Round-by-round notes on a minibinder for a beta-barrel outer membrane protein

The target is an outer membrane protein with a beta-barrel domain, from Christiangramia.

Target sequence: MFKKISLIAVFAMLSFCAQAQEESKESKPSKFGFTAGVIESNFKLKDPILLNEDYNVGKYEGGGLFLGLTFDTEINENFGFNSELLVAKLDNSHRYLLSSSLKYRLFNSNFHALGGLELNYLSSAPDISNGNKGNRAGLNAIFGLEYEINDRLSIYSSYSLETTNRFKHDNGNSYKGGYNNVRLGIKFKF

Starting binder, 64 residues: DILALFVSFVLKYVAMRYEYRRYLREHGDDDGDEDVRRYRRDYRIYLKALFFSFFVDFFSIVSQ

Here is the predicted structure of the unmutated complex.
Amino acid sequence: MFKKISLIAVFAMLSFCAQAQEESKESKPSKFGFTAGVIESNFKLKDPILLNEDYNVGKYEGGGLFLGLTFDTEINENFGFNSELLVAKLDNSHRYLLSSSLKYRLFNSNFHALGGLELNYLSSAPDISNGNKGNRAGLNAIFGLEYEINDRLSIYSSYSLETTNRFKHDNGNSYKGGYNNVRLGIKFKF
Amino acid sequence: DILALFVSFVLKYVAMRYEYRRYLREHGDDDGDEDVRRYRRDYRIYLKALFFSFFVDFFSIVSQ
């Protein structure tokens, strides 16, 4: 298809323009990178009285691997900012994660504390045994620790707690609960 | 070194996931089966032990 070839050419030219523009940018302590690691997910509902039916927790729990892109920016010698765009494959599901965190250097060491927010998007709507379907999207608070092995390589672990409720009762109230994740991974920064 | 520890951890994690999924394929993924529930509980314990072991080793290396 001539249209598909034209789209590829346009995309390639836009990529060259973006790369050239980035090369001419004022020098900043910003690093683009790749990340990969393991993710373990847990689903927990807090109000079981409204769920006096079979509870399908095991279906939404799982583990797997993630990979994605990172962007780290230094604000000053003690503070930085990190963004991640991840895809994770867990047992029978896929997840898309977008996170933004502040980094704080601990005691002038190679350790950084991480704190921020993570948008958690499921590939399919979650479901509990009473027929309620939940939202695909949720917002998590994320907390973590990063250790800089060298200027280009870091290892980190994070814990995310979902702050949003994915399921609604017919009376307009929300069931309490969501997905909590633990990640452990590495970053390669350029 | 830290990279070796991480690679070892990932390999152990993948192996544990593979055996877990293999068990569920052979015996069914049914929470009603007592043997399946017991296996799932045991897996979670081993998983926690794997993560704990990683962090112990990590902080031991860094503290040197």
């Amino acid at each position: 298809m001539f249209k598909k070839i034209s789209l590829i050419a346009v995309f390639a030219m836009l990529s060259f323009c973006a790369q050239a523009q980035e090369e001419s940018k004022e020098s900043k302590p910003s690093k683009f990178g790749f990340t990969a690691g393991v993710i373990e997910s847990n689903f927990k509902l807090k109000d079981p009285i409204l769920l006096n039916e079979d509870y399908n927790v095991g279906k939404y729990e799982g583990g797997g691997l993630f990979l994605g892109l990172t962007f780290d920016t230094e604000i000053n010698e003690n503070f930085g900012f990190n963004s991640e765009l991840l895809v994770a494959k867990l047992d029978n599901s896929h997840r898309y994660l977008l996170s933004s965190s502040l980094k704080y250097r601990l005691f002038n060491s190679n350790f950084h504390a991480l704190g921020g927010l993570e948008l958690n998007y499921l590939s399919s709507a979650p479901d509990i045994s009473n027929g309620n379907k939940g939202n695909r999207a949720g917002l998590n608070a994320i907390f973590g620790l990063e250790y800089e092995i060298n200027d280009r390589l870091s290892i980190y672990s994070s814990y995310s707690l979902e702050t949003t409720n994915r399921f609604k009762h017919d009376n307009g109230n929300s069931y309490k609960g969501g997905y909590n994740n633990v990640r452990l991974g590495i970053k390669f920064k350029f | 070194d830290i990279l070796a520890l991480f690679v070892s951890f990932v390999l152990k994690y993948v192996a544990m996931r593979y055996e877990y999924r293999r068990y569920l394929r052979e015996h069914g993924d049914d929470d009603g089966d007592e043997d399946v529930r017991r296996y799932r509980r045991d897996y979670r314990i081993y998983l926690k032990a794997l993560f704990f072991s990683f962090f112990v080793d990590f902080f031991s290396i860094v503290s040197q």

Every structure and every binding outcome in these notes is inferred from computer prediction; nothing was measured.

Round 1. The starting design is the best design so far, and it receives F6W + Y13N, both in helix 1. F6 packs on target residues I155, L184, G185 and I186. Y13 packs on V38 and G64, and hydrogen-bonds to E40 and to the backbone of I39 and G64. The double mutant is expected to reduce affinity sharply, so the starting design stays. The model no longer places the binder reliably, leaving no new contacts to read. Asparagine has no aromatic ring to replace tyrosine's packing, which may be part of the problem.

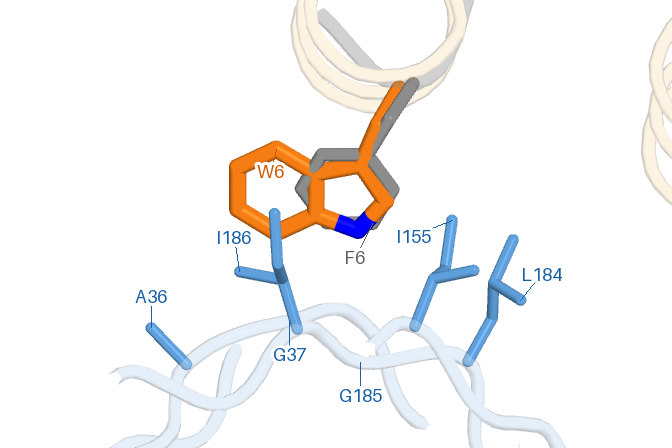
Close-up of F6W with target residues A36, G37, I155, L184, G185 and I186; the old side chain is gray, the new one orange and the target blue. Here and below, any dashes link polar atoms that lie close in one sampled model; the discussion ignores those that don't recur across predictions.

Round 2. Two helix 2 phenylalanines gain a hydroxyl: F54Y + F58Y. F54 packs on the target's I155 and L184, while F58 packs on F111, Y147 and I155. In silico, the pair underperforms the best design so far by a wide margin, and neither mutation is kept. No trustworthy docked arrangement emerges. A likely reason is that tyrosine's polar hydroxyl fits poorly among such greasy neighbors, though the round cannot say which position matters more.

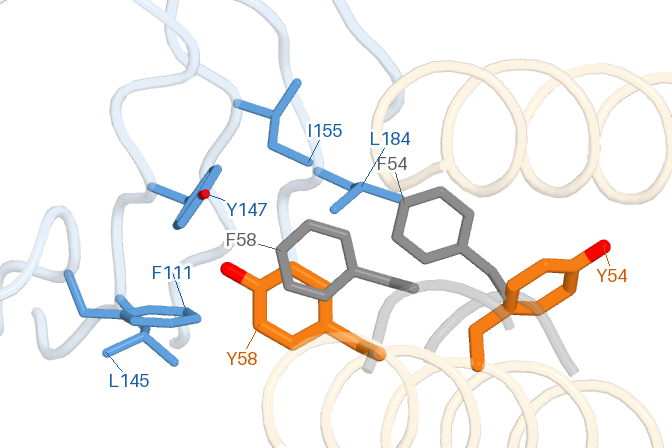
Close-up of F58Y and F54Y with target residues F111, L145, Y147, I155 and L184.

Round 3. The mutations are V10W + R17T, both in helix 1. V10 makes only slight contact with the target's V38. R17 packs on G63 and forms a salt bridge with D91. The variant scores far below the best design so far, which is retained. Its predicted placement is too uncertain to show what W10 or T17 touches. Threonine carries no charge, so it cannot replace the salt bridge to D91; that loss may contribute, alongside the much bulkier residue at position 10.

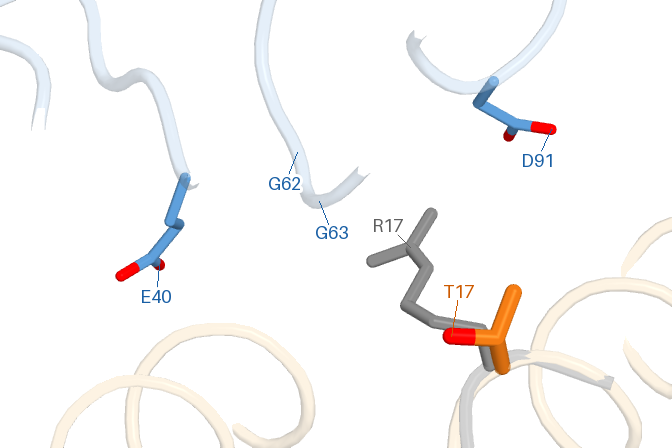
Close-up of R17T with target residues E40, G62, G63 and D91.

Round 4. F6M + F59Q changes one phenylalanine in each helix. F6 sits against the target's I155, L184, G185 and I186; F59, in helix 2, packs on F111. The combination is computed to be strongly unfavorable and is dropped. The prediction settles on no dependable pose. Glutamine is polar and lacks a ring to set against F111, a plausible handicap, but the effect of F6M cannot be separated from it.

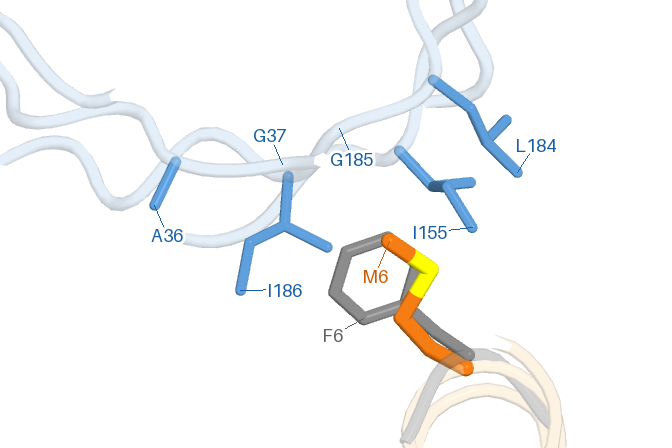
Close-up of F6M with target residues A36, G37, I155, L184, G185 and I186.

Round 5. Three mutations go in together: V10Q + Y13F in helix 1 and F58I in helix 2. V10 lightly touches the target's V38. Y13 packs on V38 and G64 and hydrogen-bonds to E40 and to the backbone of I39 and G64. F58 packs on F111, Y147 and I155. The triple mutant is expected to reduce affinity by a large amount, and the starting design remains the best so far. The new interface cannot be read with confidence. Y13F removes the hydroxyl needed for the side chain's hydrogen bonds, one possible cause among three changes.

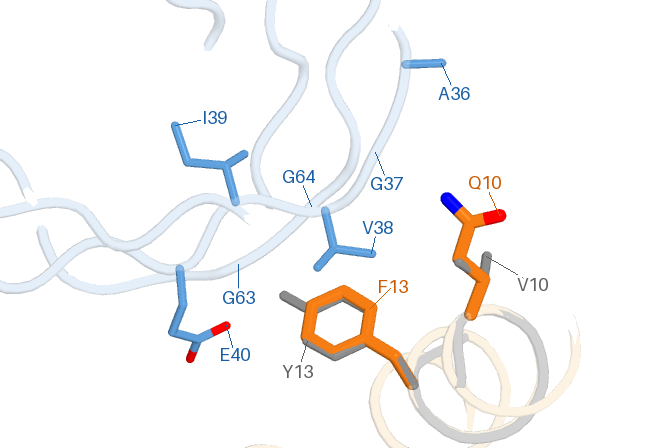
Close-up of Y13F and V10Q, laid onto the earlier design's pose, with target residues A36, G37, V38, I39, E40, G63 and G64.

Round 6. R25D + R41H alters two arginines, R25 in helix 1 and R41 in helix 2. Neither has a steady contact with the target. This variant outperforms the best design so far in silico and replaces it, so D25 and H41 are carried forward. Neither new residue touches the target steadily either. The contacts therefore do not explain the predicted gain, and the two mutations cannot be ranked against each other.

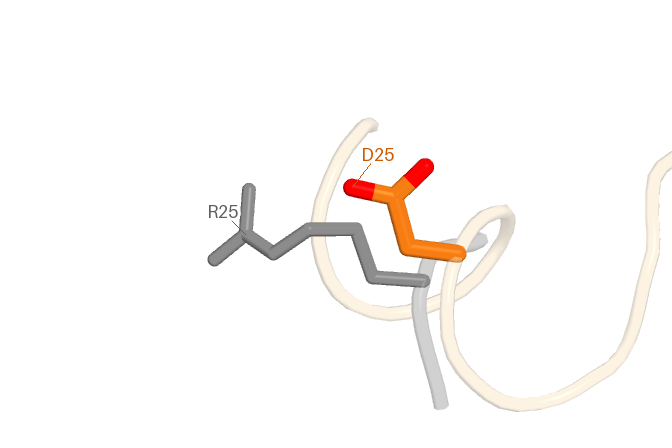
Close-up of R25D, with no target residue close enough to be drawn.

Round 7. On the design carrying D25 and H41, the mutations are R17L in helix 1 and L47H + F54M in helix 2. R17 packs on the target's G63 and pairs with D91 in a salt bridge. L47 packs on E40, and F54 on I155 and L184. The result scores far below the best design so far, so all three are discarded. The binder's position is not predicted confidently. Leucine cannot offer D91 a positive charge, which may hurt, but three simultaneous changes leave the blame shared.

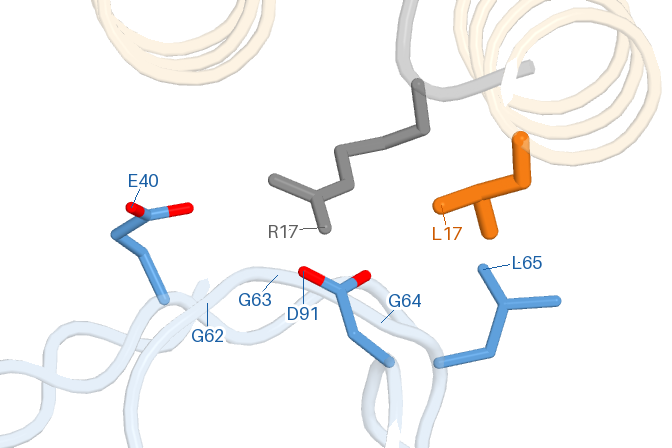
Close-up of R17L with target residues E40, G62, G63, G64, L65 and D91.

Round 8. F9M + V10Y changes neighboring positions in helix 1. F9 packs on the target's V38 and L184, and V10 has slight contact with V38 and L65. Affinity is expected to fall steeply, and the round 6 design stays in place. There is no reliable pose to compare. Methionine is greasy but not aromatic, and tyrosine is far larger than valine; either mismatch could disturb the packing here.

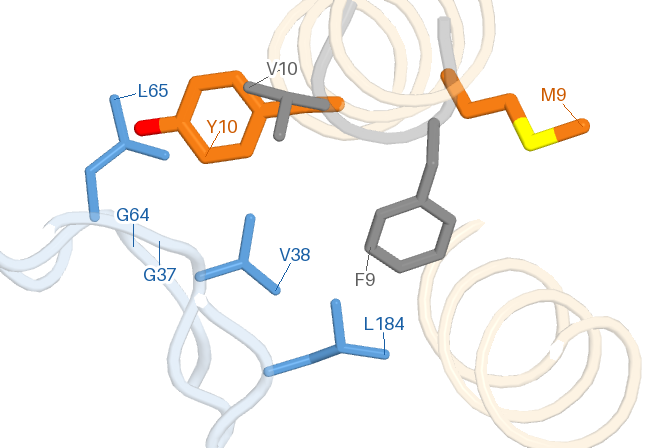
Close-up of V10Y and F9M, laid onto the earlier design's pose, with target residues G37, V38, G64, L65 and L184.

Round 9. R38E + F52K lies in helix 2, at two positions without steady target contacts. The pair is computed to be favorable, plainly better than the best design so far, and E38 and K52 join D25 and H41. The replacements make no steady contact with the target, and the unchanged F55 loses its packing on L184. The interface gives no explanation for the improvement. Lysine may simply suit a position off the interface better than a greasy phenylalanine, but that is only an inference.

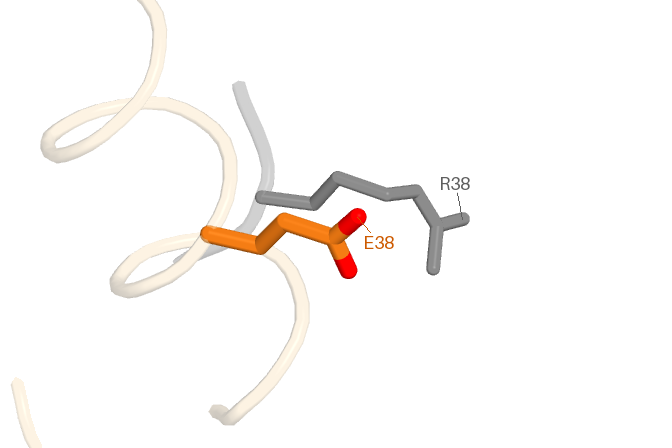
Close-up of R38E, with no target residue close enough to be drawn.

Round 10. F6W + F59I places a larger aromatic in helix 1 and a non-aromatic residue in helix 2. F6 packs on the target's I155, L184, G185 and I186, and F59 on F111. The variant underperforms the best design so far by a large margin and is not kept. This time the pose can be read: W6 packs on A36, G37, I155, G185 and I186 but no longer on L184, I59 has no steady contact, and F55 loses S157. The lost aromatic contact with F111 is a reasonable suspect, though F6W may also contribute.

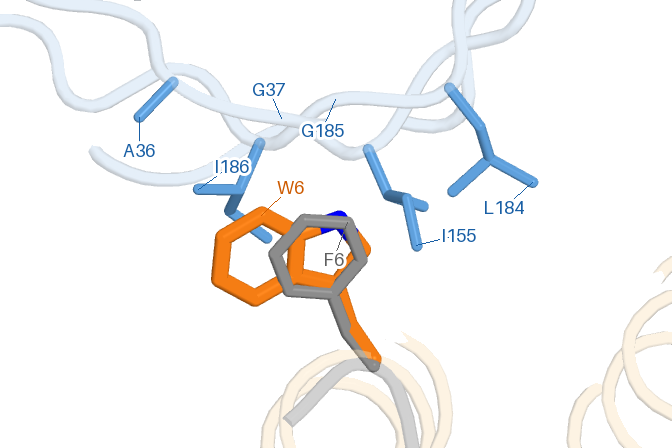
Close-up of F6W with target residues A36, G37, I155, L184, G185 and I186.

Round 11. L3A + R17Q in helix 1 is joined by F54I in helix 2. In the current model L3 only grazes the target's I186. R17 packs on G63 and holds a salt bridge with D91, while F54 packs on I155 and L184. The triple mutant is computed to be highly unfavorable, leaving the round 9 design as the best so far. No firm pose supports a reading of the new contacts. Glutamine is polar but uncharged, so the salt bridge cannot survive; the other two changes may matter as well.

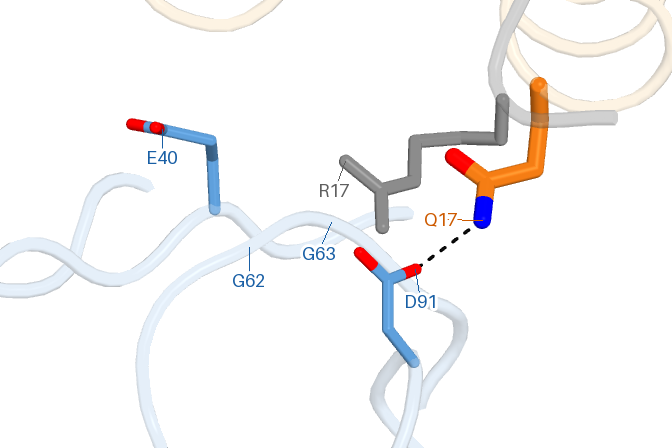
Close-up of R17Q with target residues E40, G62, G63 and D91.

Round 12. R17T returns, now with L47W in helix 2. R17 contacts the target's G63 and D91 as before, the latter through a salt bridge, and L47 packs on E40. The pair scores far below the best design so far and is set aside. The predicted complex is again too uncertain to interpret. Losing the positive charge opposite D91 fits the result, but the bulk of W47 could be equally relevant.

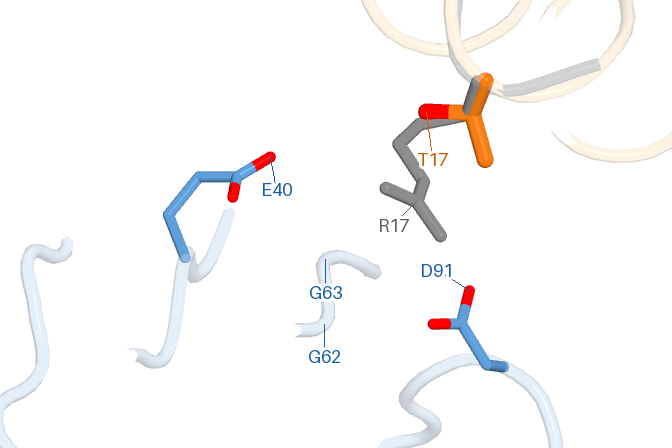
Close-up of R17T, laid onto the earlier design's pose, with target residues E40, G62, G63 and D91.

Round 13. The mutations are D29E in the loop and R40Y + L47N in helix 2. D29 and R40 have no steady target contact; L47 packs on the target's E40. The variant is expected to reduce affinity, plainly but not drastically, and the round 9 design stays. E29 and Y40 still have no steady contact, while N47 exchanges packing on E40 for a hydrogen bond to it. That new bond evidently does not rescue the whole combination, though the loss of greasy packing cannot be singled out as the cause.

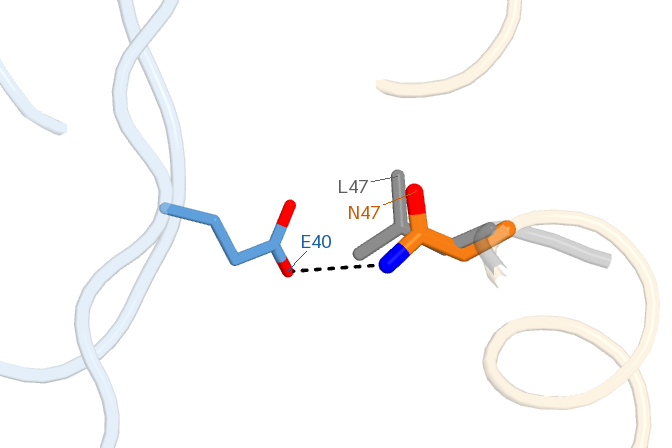
Close-up of L47N with target residue E40.

Round 14. F6S in helix 1 is combined with D29R in the loop and R40M in helix 2. F6 packs on the target's I155, L184, G185 and I186, while D29 and R40 make no steady contact. In silico, the trio falls far short of the best design so far, and none of it is carried on. The model offers no dependable interface. Serine is small and polar, so it can hardly fill a greasy phenylalanine's place; this is a likely contributor, not an isolated cause.

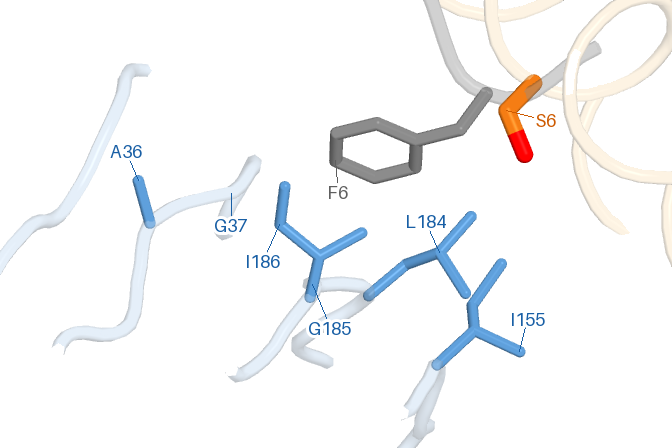
Close-up of F6S with target residues A36, G37, I155, L184, G185 and I186.

Round 15. L11K in helix 1 accompanies L47F + S60A in helix 2. L47 packs on the target's E40; L11 and S60 have no steady target contact. The triple mutant is expected to enhance affinity and becomes the best design so far, with all three mutations kept. F47 still packs on E40, and K11 and A60 remain without steady contact. Elsewhere, Y43 gains packing on and a hydrogen bond to E40, F51 trades E40 for V182, and Y13 loses its packing on E40. The added contacts of Y43 may help, but no single mutation can claim the gain.

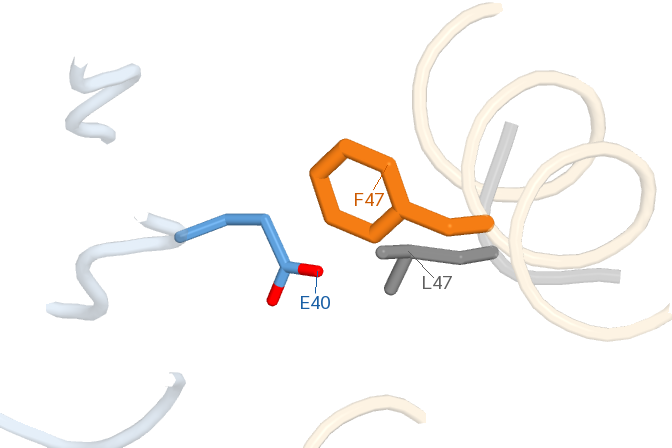
Close-up of L47F with target residue E40.

Round 16. Y43F + F47L acts on two helix 2 residues that meet the target's E40: Y43 packs on it and hydrogen-bonds to it, and F47 packs on it. The variant scores level with the best design so far, so the round 15 design stays. F43 has no steady contact, whereas L47 still packs on E40. Y13 regains packing on E40, V14 picks up L65, and F51 moves from V182 to V38, while V10 loses V38. These gains may offset the loss of the tyrosine's hydrogen bond.

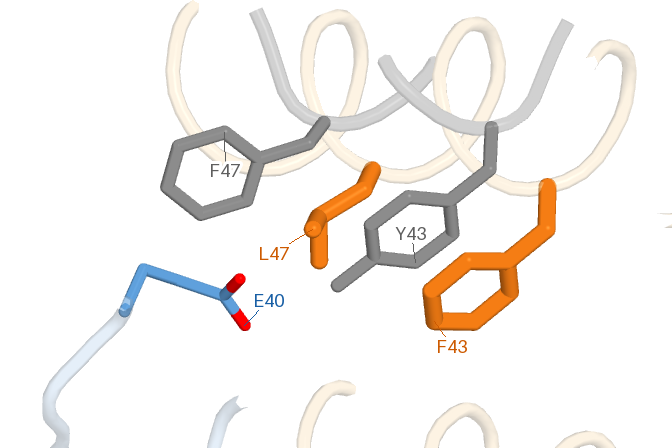
Close-up of F47L and Y43F with target residue E40.

Round 17. F51M + F54M swaps two helix 2 phenylalanines for flexible, greasy methionines. F51 packs on the target's V182, and F54 on I155 and L184. Predicted affinity is essentially unchanged, and neither mutation is adopted. M51 now packs on L184, M54 keeps L184 but loses I155, and F47 gains V182. Methionine's greasy character probably preserves enough packing here.

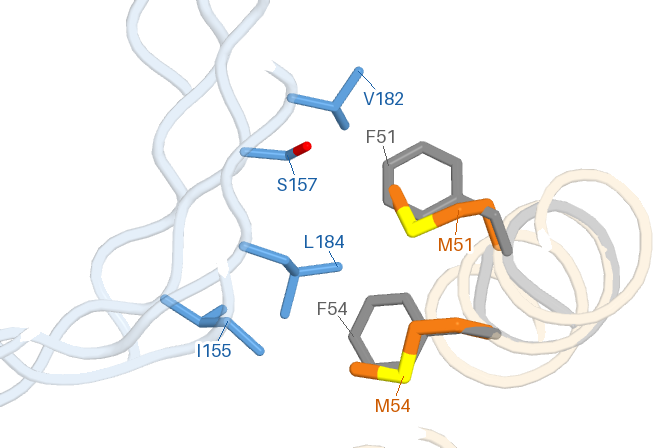
Close-up of F51M and F54M with target residues I155, S157, V182 and L184.

The overall best is the round 15 design, which carries L11K, R25D, R38E, R41H, L47F, F52K and S60A and is predicted to be far better than the start.

Final binder: DILALFVSFVKKYVAMRYEYRRYLDEHGDDDGDEDVREYRHDYRIYFKALFKSFFVDFFAIVSQ

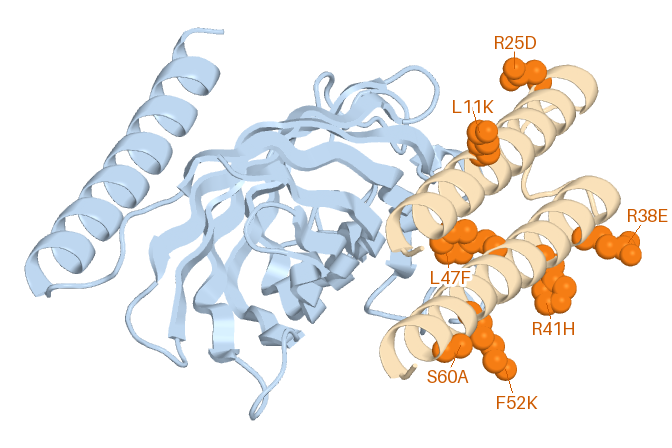
The whole final complex, with the target pale blue, the binder pale orange, and the side chains that differ from the start shown as orange spheres.

What this target wants from a binder, as far as the predictions go, is a greasy, largely aromatic face with a few well-placed polar contacts. They favor phenylalanine at binder position 6, against I155, L184, G185 and I186: designs with tryptophan, methionine or serine there all fare much worse, though always alongside other changes. Phenylalanine is likewise favored at 9, 58 and 59, where F58 and F59 meet the target's F111. Position 54 needs a greasy residue but looks more tolerant, since methionine is neutral in one pairing despite appearing in a poor combination earlier.

At position 17, the predictions favor arginine, whose positive charge suits D91; threonine, leucine and glutamine appear only in much weaker designs, never alone. Tyrosine is the safer choice at 13, where it combines packing with hydrogen bonds. At 43 its hydrogen bond to E40 seems dispensable, at least when F47L is also present. Position 47 accepts leucine or phenylalanine, while asparagine, histidine and tryptophan occur in losing combinations. Small valine is the cautious choice at 10, since tryptophan, glutamine and tyrosine all accompany large predicted losses.

The predicted gains come with mutations mostly away from the interface, at 11, 25, 38, 41, 52 and 60, together with L47F. Contacts do not explain most of that benefit, so these positions are worth exploring, but without a firm rule. What the predictions advise against is placing polar side chains in the greasy core, removing the charge at 17, or disturbing several contact residues at once.